# Substitutions in a minibinder against a Bradyrhizobium response regulator

The binder covers a largely helical surface of its target, a response regulator from Bradyrhizobium, possibly a single domain of that protein. Adjacent phenylalanines and their aliphatic neighbors form a hydrophobic patch, which gives way along the helix to acidic side chains and a lysine.

Target sequence: MNKLQLKVLIVEDEFFIALDAEEQVKSLGHTVVGTAVSAEQAIQLAGQERPDVVLMDIRLAGPTDGITAALEIRSRYGVEAIFVTANTDPSTLARAQSIDPVGVLQKPLTKDRLATQLARFAKKQ

Starting sequence of the 81-residue minibinder: RLPPYEMVRERADSLDDPEGRTLRELLYLVADGFEENPGAEMTEEDLELLVGAAHRRMKRSGDPEAVAEDILRKFENWLAQ

Modelled complex:
């Protein structure tokens, strides 16, 4: 099985979680093209860096959440998202799944689950 | 529960491996940052995320001091939010 090297944009406004997510992506052999802390920054970096996929926290500081940011990034750049969430709220999860993302991962992020999602995405490319 | 600066400092004190010197030094500086910013929060889970990520990056890097500097810079930016 050949493993594609993906360019990943991380969108997470908590320092500790973002640091861990970046390390996990790199340890799987992928490139982190940036780490955004807001929906606005995520949209800007997606345009600038043209990642293969976005690892998107559903909850972000500011007026725009991660689901809205993911829709904008897809609309503008054709880039898809894997959502990450600590939230077990069924209505929020249903909203995220309703846009047909690459996947939805529960926090805490684990290397095995992240690897599985990224491998599935890479195979479909 | 210990305040964040004390949790970090205690974890730094527990690192007695010579190969862990740069990580210990980073943790002392992170502890200083929390002490200077008492409103900043950190859980034990957060501390383990920091230690694990820092350790793995330093182990993979040929320049662990540069890794420490990058992590500290991001931490200080986060405190300034």
């Amino acid at each position: 099985m050949n493993k594609l090297q993906l360019k990943v944009l991380i969108v997470e406004d908590e320092f500790f979680i973002a640091l861990d997510a970046e390390e996990q992506v790199k340890s799987l052999g992928h490139t982190v093209v940036g780490t955004a802390v807001s929906a606005e920054q995520a949209i800007q970096l997606a345009g600038q860096e043209r990642p293969d996929v976005v690892l998107m926290d559903i909850r972000l500081a500011g007026p725009t959440d991660g689901i809205t940011a993911a829709l904008e990034i897809r609309s503008r750049y054709g880039v898809e998202a894997i959502f990450v969430t600590a939230n077990t709220d069924p209505s929020t999860l249903a909203r995220a799944q309703s846009i047909d993302p690459v996947g939805v991962l529960q926090k805490p992020l684990t290397k095995d689950r992240l690897a599985t999602q990224l491998a599935r995405f890479a195979k479909k490319q | 529960r210990l305040p964040p600066y004390e949790m970090v400092r205690e974890r730094a004190d527990s690192l007695d491996d010579p190969e862990g010197r740069t990580l210990r030094e980073l943790l002392y500086l992170v502890a200083d940052g929390f002490e200077e910013n008492p409103g900043a929060e950190m859980t034990e889970e957060d501390l383990e995320l920091l230690v694990g990520a820092a350790h793995r990056r330093m182990k993979r890097s040929g320049d662990p001091e540069a890794v420490a500097e990058d992590i500290l810079r991001k931490f200080e930016n986060w405190l300034a939010q």

In the starting complex, the binder faces the target mainly with helices 3 and 4, joined by Phe34 of helix 2 and Met42 of a loop. All structures and outcomes here are computed, and none rests on a measurement. Each mutant is made from, and compared with, the template, meaning the best design up to that point.

## 1. Pro4Ala

Under Pro4Ala, predicted affinity for the target goes up. The position lies in binder helix 1, where neither proline nor alanine keeps a steady contact with the target, so the interface does not explain the gain. Alanine may simply suit the helix better. The mutant becomes the template.

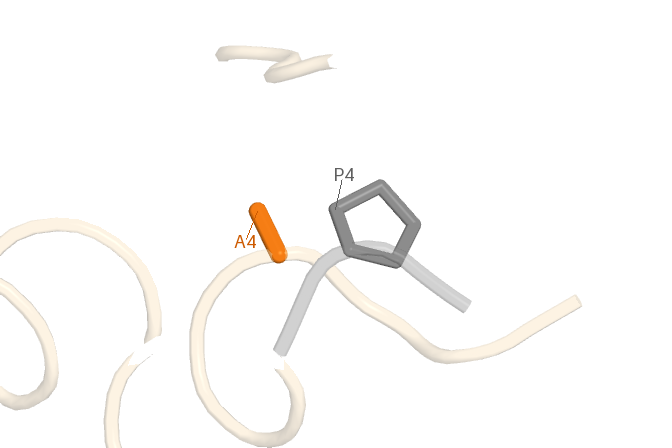
Pro4Ala, with the old side chain in gray and the new one in orange; target residues, blue in other close-ups, are too distant to be drawn. These views use one predicted model apiece and draw its polar contacts as dashes; the text follows the consensus of the predictions, so the two can differ.

## 2. Arg24Lys+Ala53Thr

Consider Arg24Lys+Ala53Thr, which is predicted to leave binding about the same. Position 24, in binder helix 2, has no lasting target contact with either side chain. In helix 3, Thr53 rests against target Leu19 and Glu23 as alanine does, and adds a hydrogen bond to target Asp20. A small polar residue appears to fit here, although the pair brings no net benefit. Neither substitution is kept.

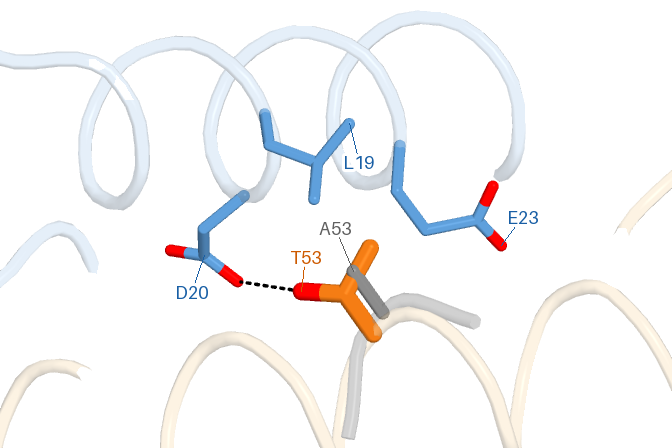
Ala53Thr with target Leu19, Asp20 and Glu23.

## 3. Trp78Val

The Trp78Val change seems to hurt predicted binding badly. In binder helix 4, tryptophan lies against both Phe15 and Phe16 of the target, whereas valine reaches only Phe15. The broad indole ring probably buries hydrophobic surface that a short side chain leaves exposed, and valine is also less suited to a helix. The template retains Trp78.

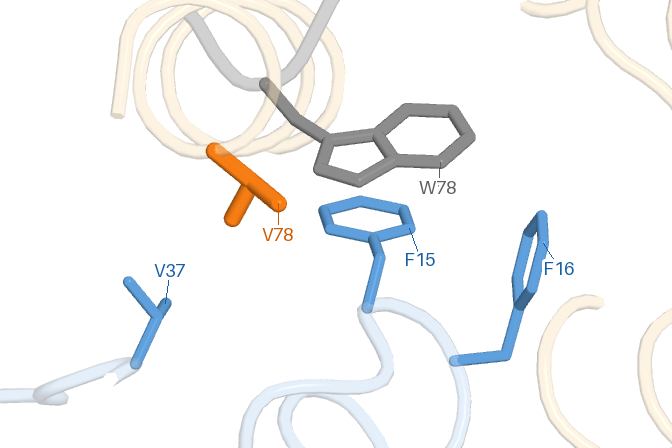
Trp78Val with target Phe15, Phe16 and Val37.

## 4. Ala53Leu

The Ala53Leu mutation severely compromises computed affinity for the target. Leucine still meets target Leu19 and Glu23, but the surrounding interface changes. Binder Arg56 loses its salt bridge to target Asp20, and binder Leu49 and Ile71 part from target Ile17 and Leu19, respectively. Binder Trp78 gains a hydrogen bond to the target backbone at Asp13. Given that threonine appears to fit, the likely problem is that leucine is too bulky and displaces helix 3. Ala53 stays.

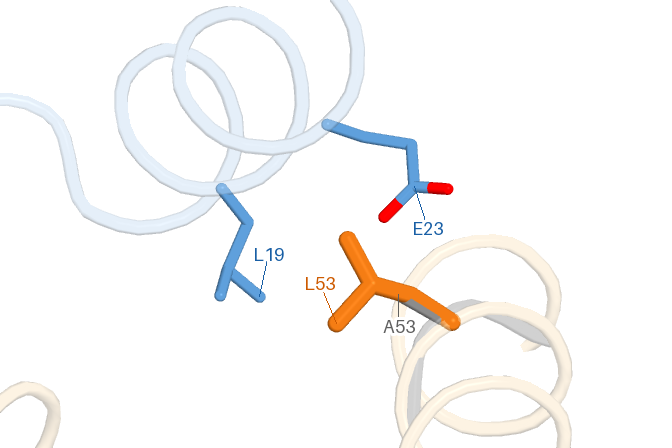
Ala53Leu with target Leu19 and Glu23, the old binder superimposed on the new pose.

## 5. Leu49Tyr

The modeled complex suggests that Leu49Tyr greatly loosens binding relative to the template. From binder helix 3, tyrosine touches the same target residues as leucine, namely Phe16, Ile17 and Asp20, and binder Arg60 gains a contact with target Lys26. These contacts do not account for the loss. A rigid ring with a polar tip may fit this site less well than a compact aliphatic group. The substitution is dropped.

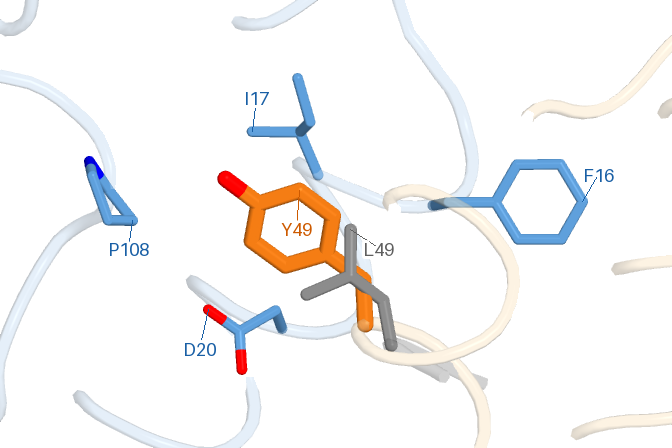
Leu49Tyr with target Phe16, Ile17, Asp20 and Pro108.

## 6. Phe34Tyr

Phe34Tyr leaves the binder's predicted hold on the target looser than the template's. The ring, in binder helix 2, still meets target Phe16, but binder Met42 and Trp78 both lose touch with that residue. Binder Phe75 reaches it instead, and Trp78 forms a hydrogen bond to the backbone of target Asp13. The added hydroxyl may disturb the hydrophobic cluster around target Phe16. The template keeps Phe34.

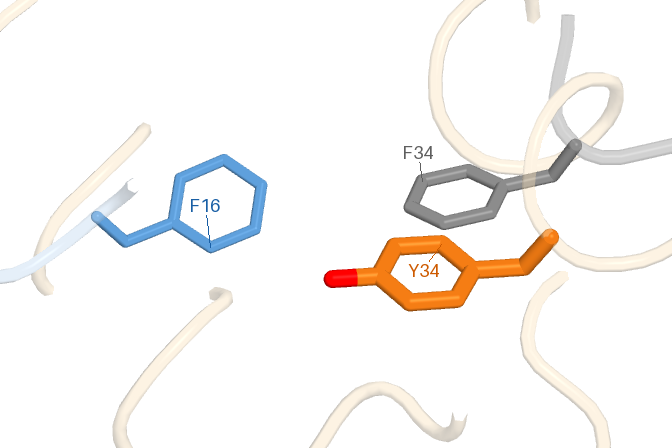
Phe34Tyr with target Phe16.

## 7. Asp46Ala

Under Asp46Ala, modeled affinity goes down. Both side chains touch target Phe16 from binder helix 3. Elsewhere, binder Ile71 separates from target Leu19, binder Trp78 trades target Phe16 for a hydrogen bond to the target backbone at Asp13, and binder Gln81 reaches target Val37. No clear cause emerges from these shifts, though aspartate may help stabilize the early part of its helix. The mutant is set aside.

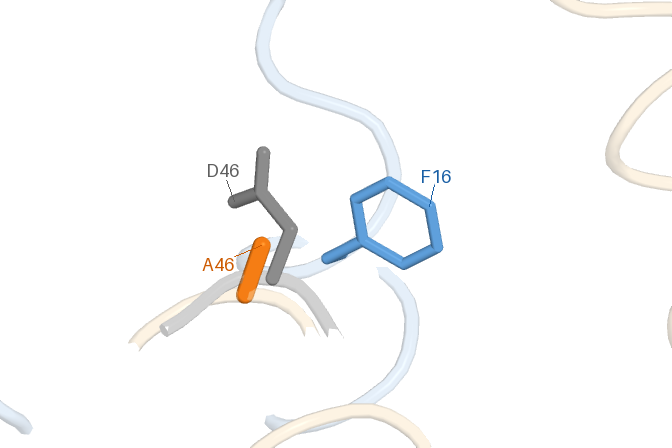
Asp46Ala with target Phe16.

## 8. Val8Leu+Arg57Met

Consider Val8Leu+Arg57Met, which is predicted to improve binding. Position 8, in binder helix 1, makes no steady target contact before or after. In helix 3, the template's Arg57 places its positive charge near target Lys26, while the neutral methionine lies against target Glu23. Binder Arg56 gains contact with target Gln24, and binder Ile71 and Trp78 release target Leu19 and Phe16, respectively.

Relief of charge repulsion is a plausible explanation, but binder Arg60 now approaches target Lys26, and the effects of the two substitutions cannot be separated. Both are carried forward with Ala4 in the new template.

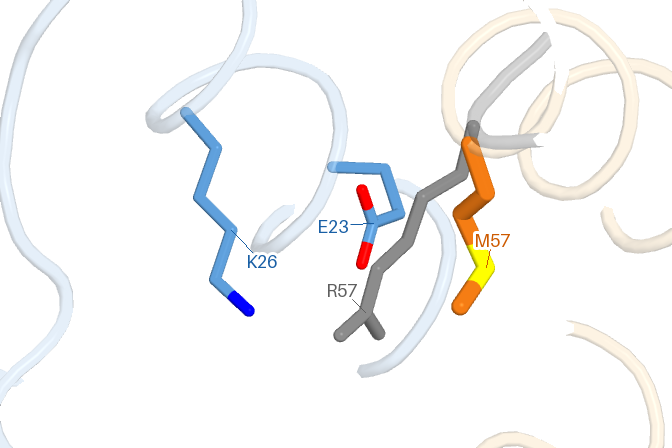
Arg57Met with target Glu23 and Lys26.

## 9. Thr22Val

The Thr22Val change seems to do little to predicted binding. Neither residue at this position in binder helix 2 engages the target. Binder Met57 picks up target Leu19 and Glu22, binder Arg56 exchanges target Gln24 for a salt bridge with target Glu23, and binder Arg60 withdraws from target Lys26. These long side chains may have several comparable arrangements. The template is unchanged.

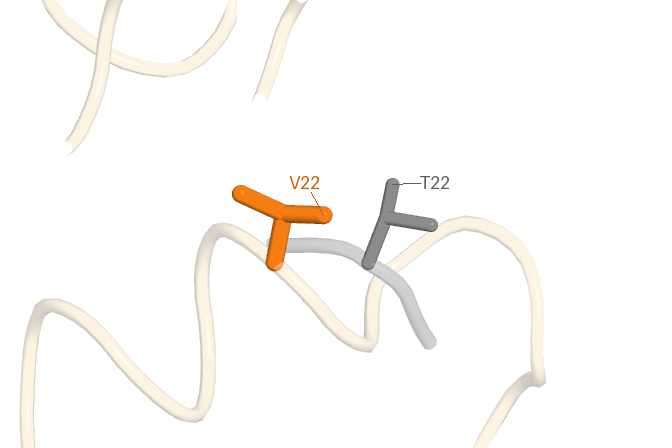
Thr22Val, with the old binder superimposed on the new pose and no target residue near enough to draw.

## 10. Met57Arg+Phe75Leu

The Met57Arg+Phe75Leu double mutation sharply compromises predicted affinity. The restored arginine forms salt bridges with target Glu22 and Glu23 but again sits near target Lys26. In binder helix 4, Leu75 retains the contact with target Phe15, while neighboring Lys74 loses both that residue and its salt bridge to target Glu23. Charge repulsion and altered packing of helix 4 may both contribute, in unknown proportions. Neither substitution is adopted.

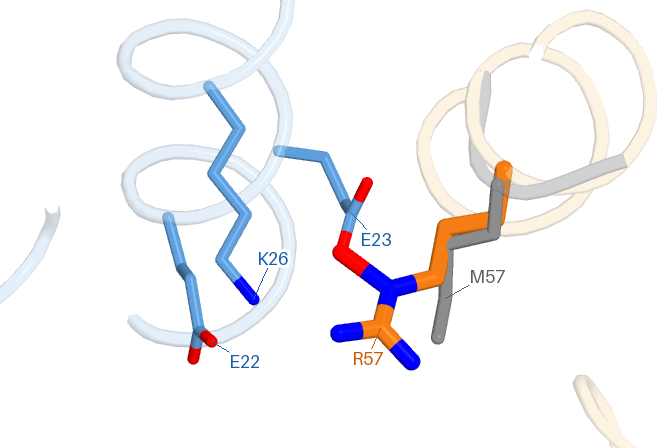
Met57Arg with target Glu22, Glu23 and Lys26.

## 11. Met57Lys

The modeled complex suggests that Met57Lys loosens binding relative to the template. Lysine keeps the contact with target Glu23, reaches target Leu19 and pairs with target Glu22, but also brings its charge close to target Lys26. Among other shifts, binder Arg56 gains a salt bridge to target Glu23 as binder Lys74 loses one. This single substitution supports the inference that a positive charge at position 57 costs more than its ion pairs return. Met57 stays.

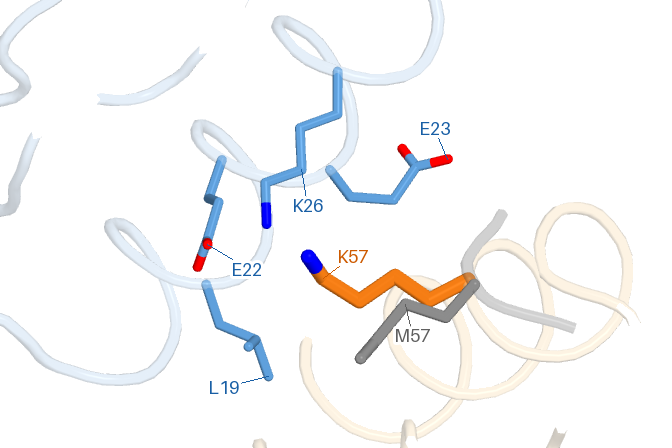
Met57Lys with target Leu19, Glu22, Glu23 and Lys26.

## 12. Asp46Tyr+Trp78Leu

Asp46Tyr+Trp78Leu leaves the binder with a looser computed hold on the target. Tyr46 extends beyond target Phe16 to target Glu14 and Ile17. Leu78 keeps target Phe15 and adds target Val37, but cannot donate tryptophan's hydrogen bond to the backbone of target Asp13. Nearby, binder Ile71 gains target Phe15 and Leu19, while binder Lys74 loses target Phe15 and Glu23. The added contacts do not appear to offset the losses, and either substitution could be responsible. Both are dropped.

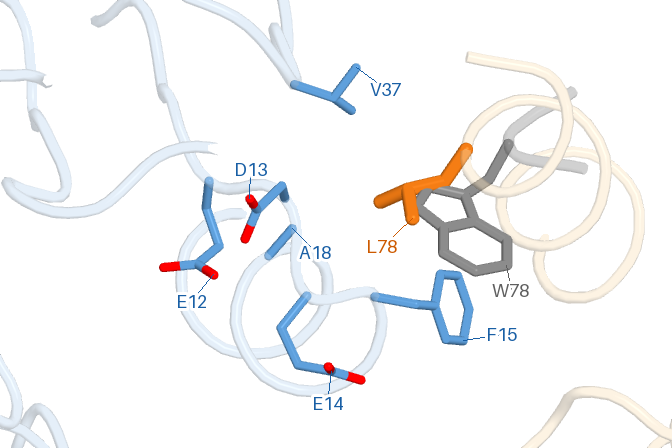
Trp78Leu with target Glu12, Asp13, Glu14, Phe15, Ala18 and Val37.

## 13. Asp46Thr

Under Asp46Thr, predicted affinity falls. Threonine only grazes target Phe16, and binder Leu49 loses that ring as well, although binder Val30 now reaches it. Together with the alanine result, this suggests that aspartate helps set the local geometry around target Phe16 in a way these small neutral residues do not. The template retains Asp46.

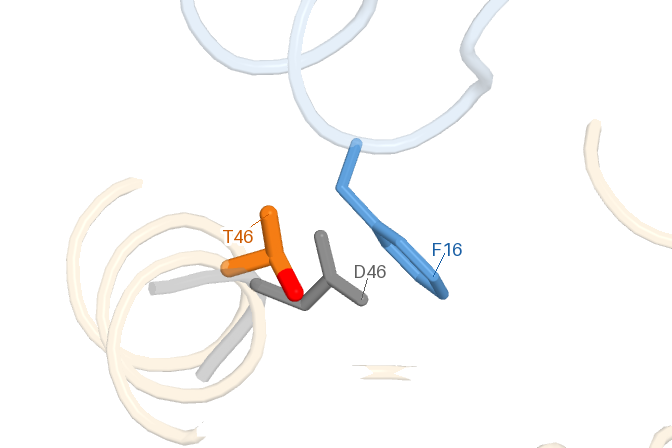
Asp46Thr with target Phe16.

## 14. Gly20Lys+Thr22Val

Consider Gly20Lys+Thr22Val, which leaves modeled binding essentially alone. Both positions belong to binder helix 2 and lack persistent target contacts in either form. Binder Arg56, Met57 and Arg60 rearrange as they do with Thr22Val alone, so the extra lysine appears to add little. Neither substitution is carried forward.

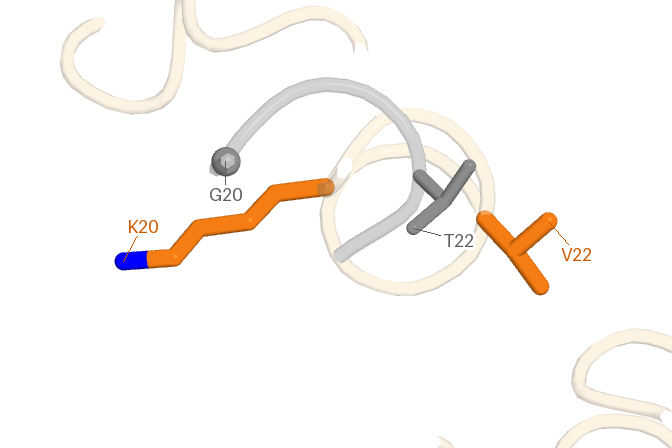
Gly20Lys+Thr22Val, with the old binder superimposed on the new pose and no target residue near enough to draw.

## 15. Lys74Val+Phe75Ile

The Lys74Val+Phe75Ile change seems to hurt predicted binding severely. In the template, both residues lie against target Phe15, and Lys74 forms salt bridges with target Glu22 and Glu23 despite the nearby target Lys26. The mutant cannot be placed reliably on the target, so its contacts are uncertain. Losing the charge and putting adjacent β-branched residues into binder helix 4 could each be damaging. The template stands.

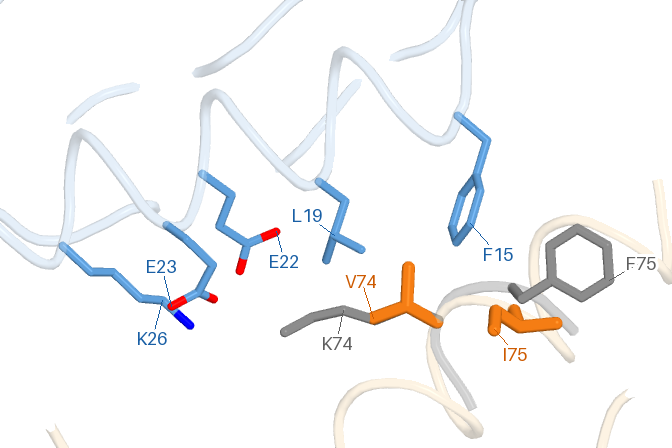
Lys74Val+Phe75Ile with target Phe15, Leu19, Glu22, Glu23 and Lys26.

## 16. Arg56Gln

The Arg56Gln mutation largely spares computed affinity. From binder helix 3, arginine forms a salt bridge with target Asp20 and lies along target Glu23 and Gln24, whereas glutamine merely brushes Glu23. Binder Lys74 also loses its ion pair with that glutamate. These interactions appear dispensable, perhaps because water competes effectively for the charged groups. With no gain, the template keeps Arg56.

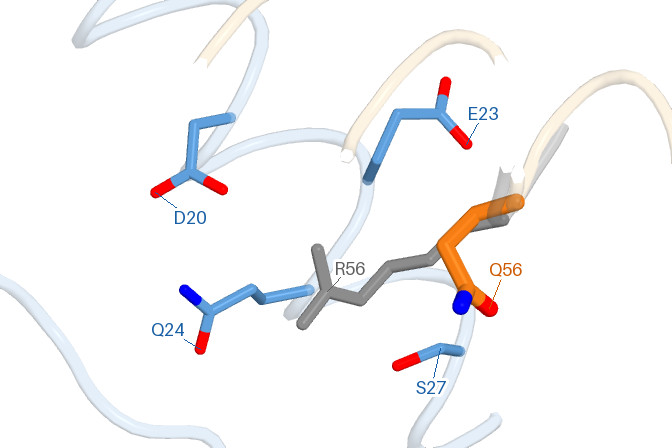
Arg56Gln with target Asp20, Glu23, Gln24 and Ser27.

## 17. Phe75Met

The modeled complex suggests that Phe75Met does not appreciably change binding. Methionine preserves the contact from binder helix 4 to target Phe15 and also reaches target Phe16. An aromatic ring therefore seems unnecessary here, provided a long, flexible hydrophobic side chain takes its place. Phe75 remains in the template.

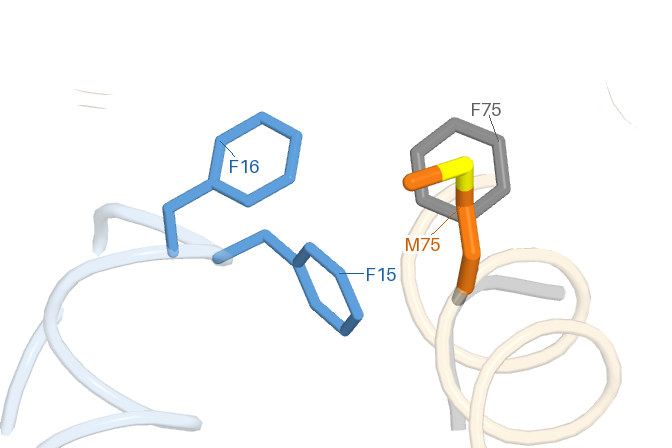
Phe75Met with target Phe15 and Phe16.

## 18. Gln81Ser

Gln81Ser leaves the binder's predicted hold on the target about as it was. At the binder's C terminus, glutamine touches target Val37 and forms a hydrogen bond with target Gln41, and serine maintains neither interaction. Binder Arg56, Met57 and Arg60 shift as in the Thr22Val mutant. Contacts from a potentially mobile chain end may be worth little. The substitution is not kept.

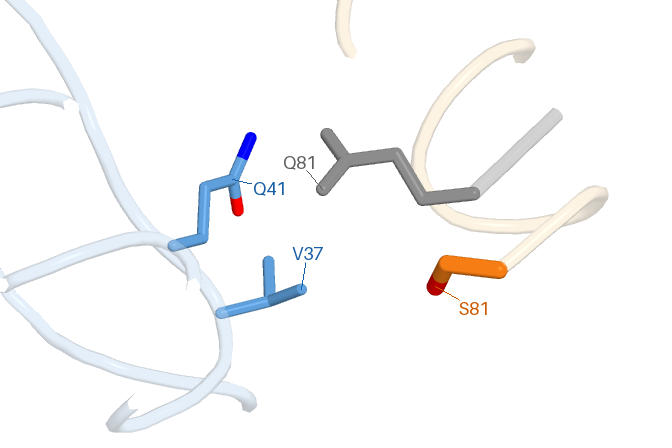
Gln81Ser with target Val37 and Gln41.

## Resulting design and target preferences

The best design overall is mutant 8, which carries Pro4Ala+Val8Leu+Arg57Met. It is predicted to bind far better than the starting design, and its interface is modeled with confidence.

Final sequence: RLPAYEMLRERADSLDDPEGRTLRELLYLVADGFEENPGAEMTEEDLELLVGAAHRMMKRSGDPEAVAEDILRKFENWLAQ

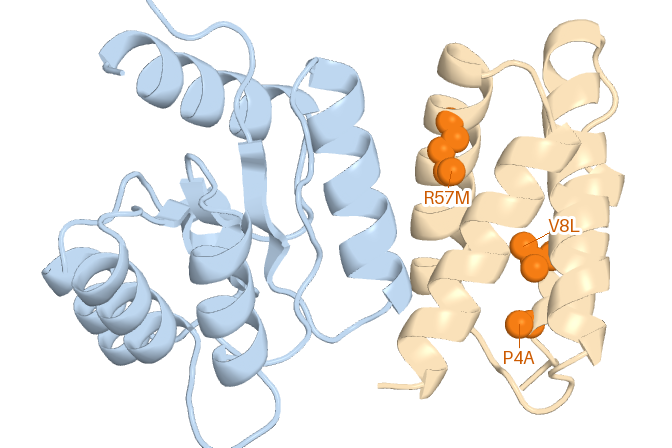
The whole final complex, with the target in pale blue, the binder in pale orange and the side chains of Pro4Ala+Val8Leu+Arg57Met as orange spheres.

The predictions favor a closely fitted, mostly hydrophobic cover over target Phe15 and Phe16. Binder Phe34, Met42, Asp46, Leu49 and Leu50 surround Phe16, with phenylalanine at 34 and leucine at 49 each preferred to tyrosine, and aspartate at 46 preferred to alanine or threonine. Against target Phe15, they favor tryptophan at binder position 78 and phenylalanine or methionine at 75. Binder position 53, facing target Leu19 and Glu23, is best kept small.

Along the acidic stretch, the predictions favor neutral methionine at binder position 57, near target Lys26. They are also consistent with keeping binder Lys74 for its salt bridges, although it is never changed alone. The contacts of binder Arg56 and Gln81 appear expendable, while helix 1 can matter without steadily touching the target. The changes to avoid, as modeled, are bulk at binder position 53, tyrosine at 34 or 49, a small residue at 78, a positive charge at 57, and valine with isoleucine at 74 and 75.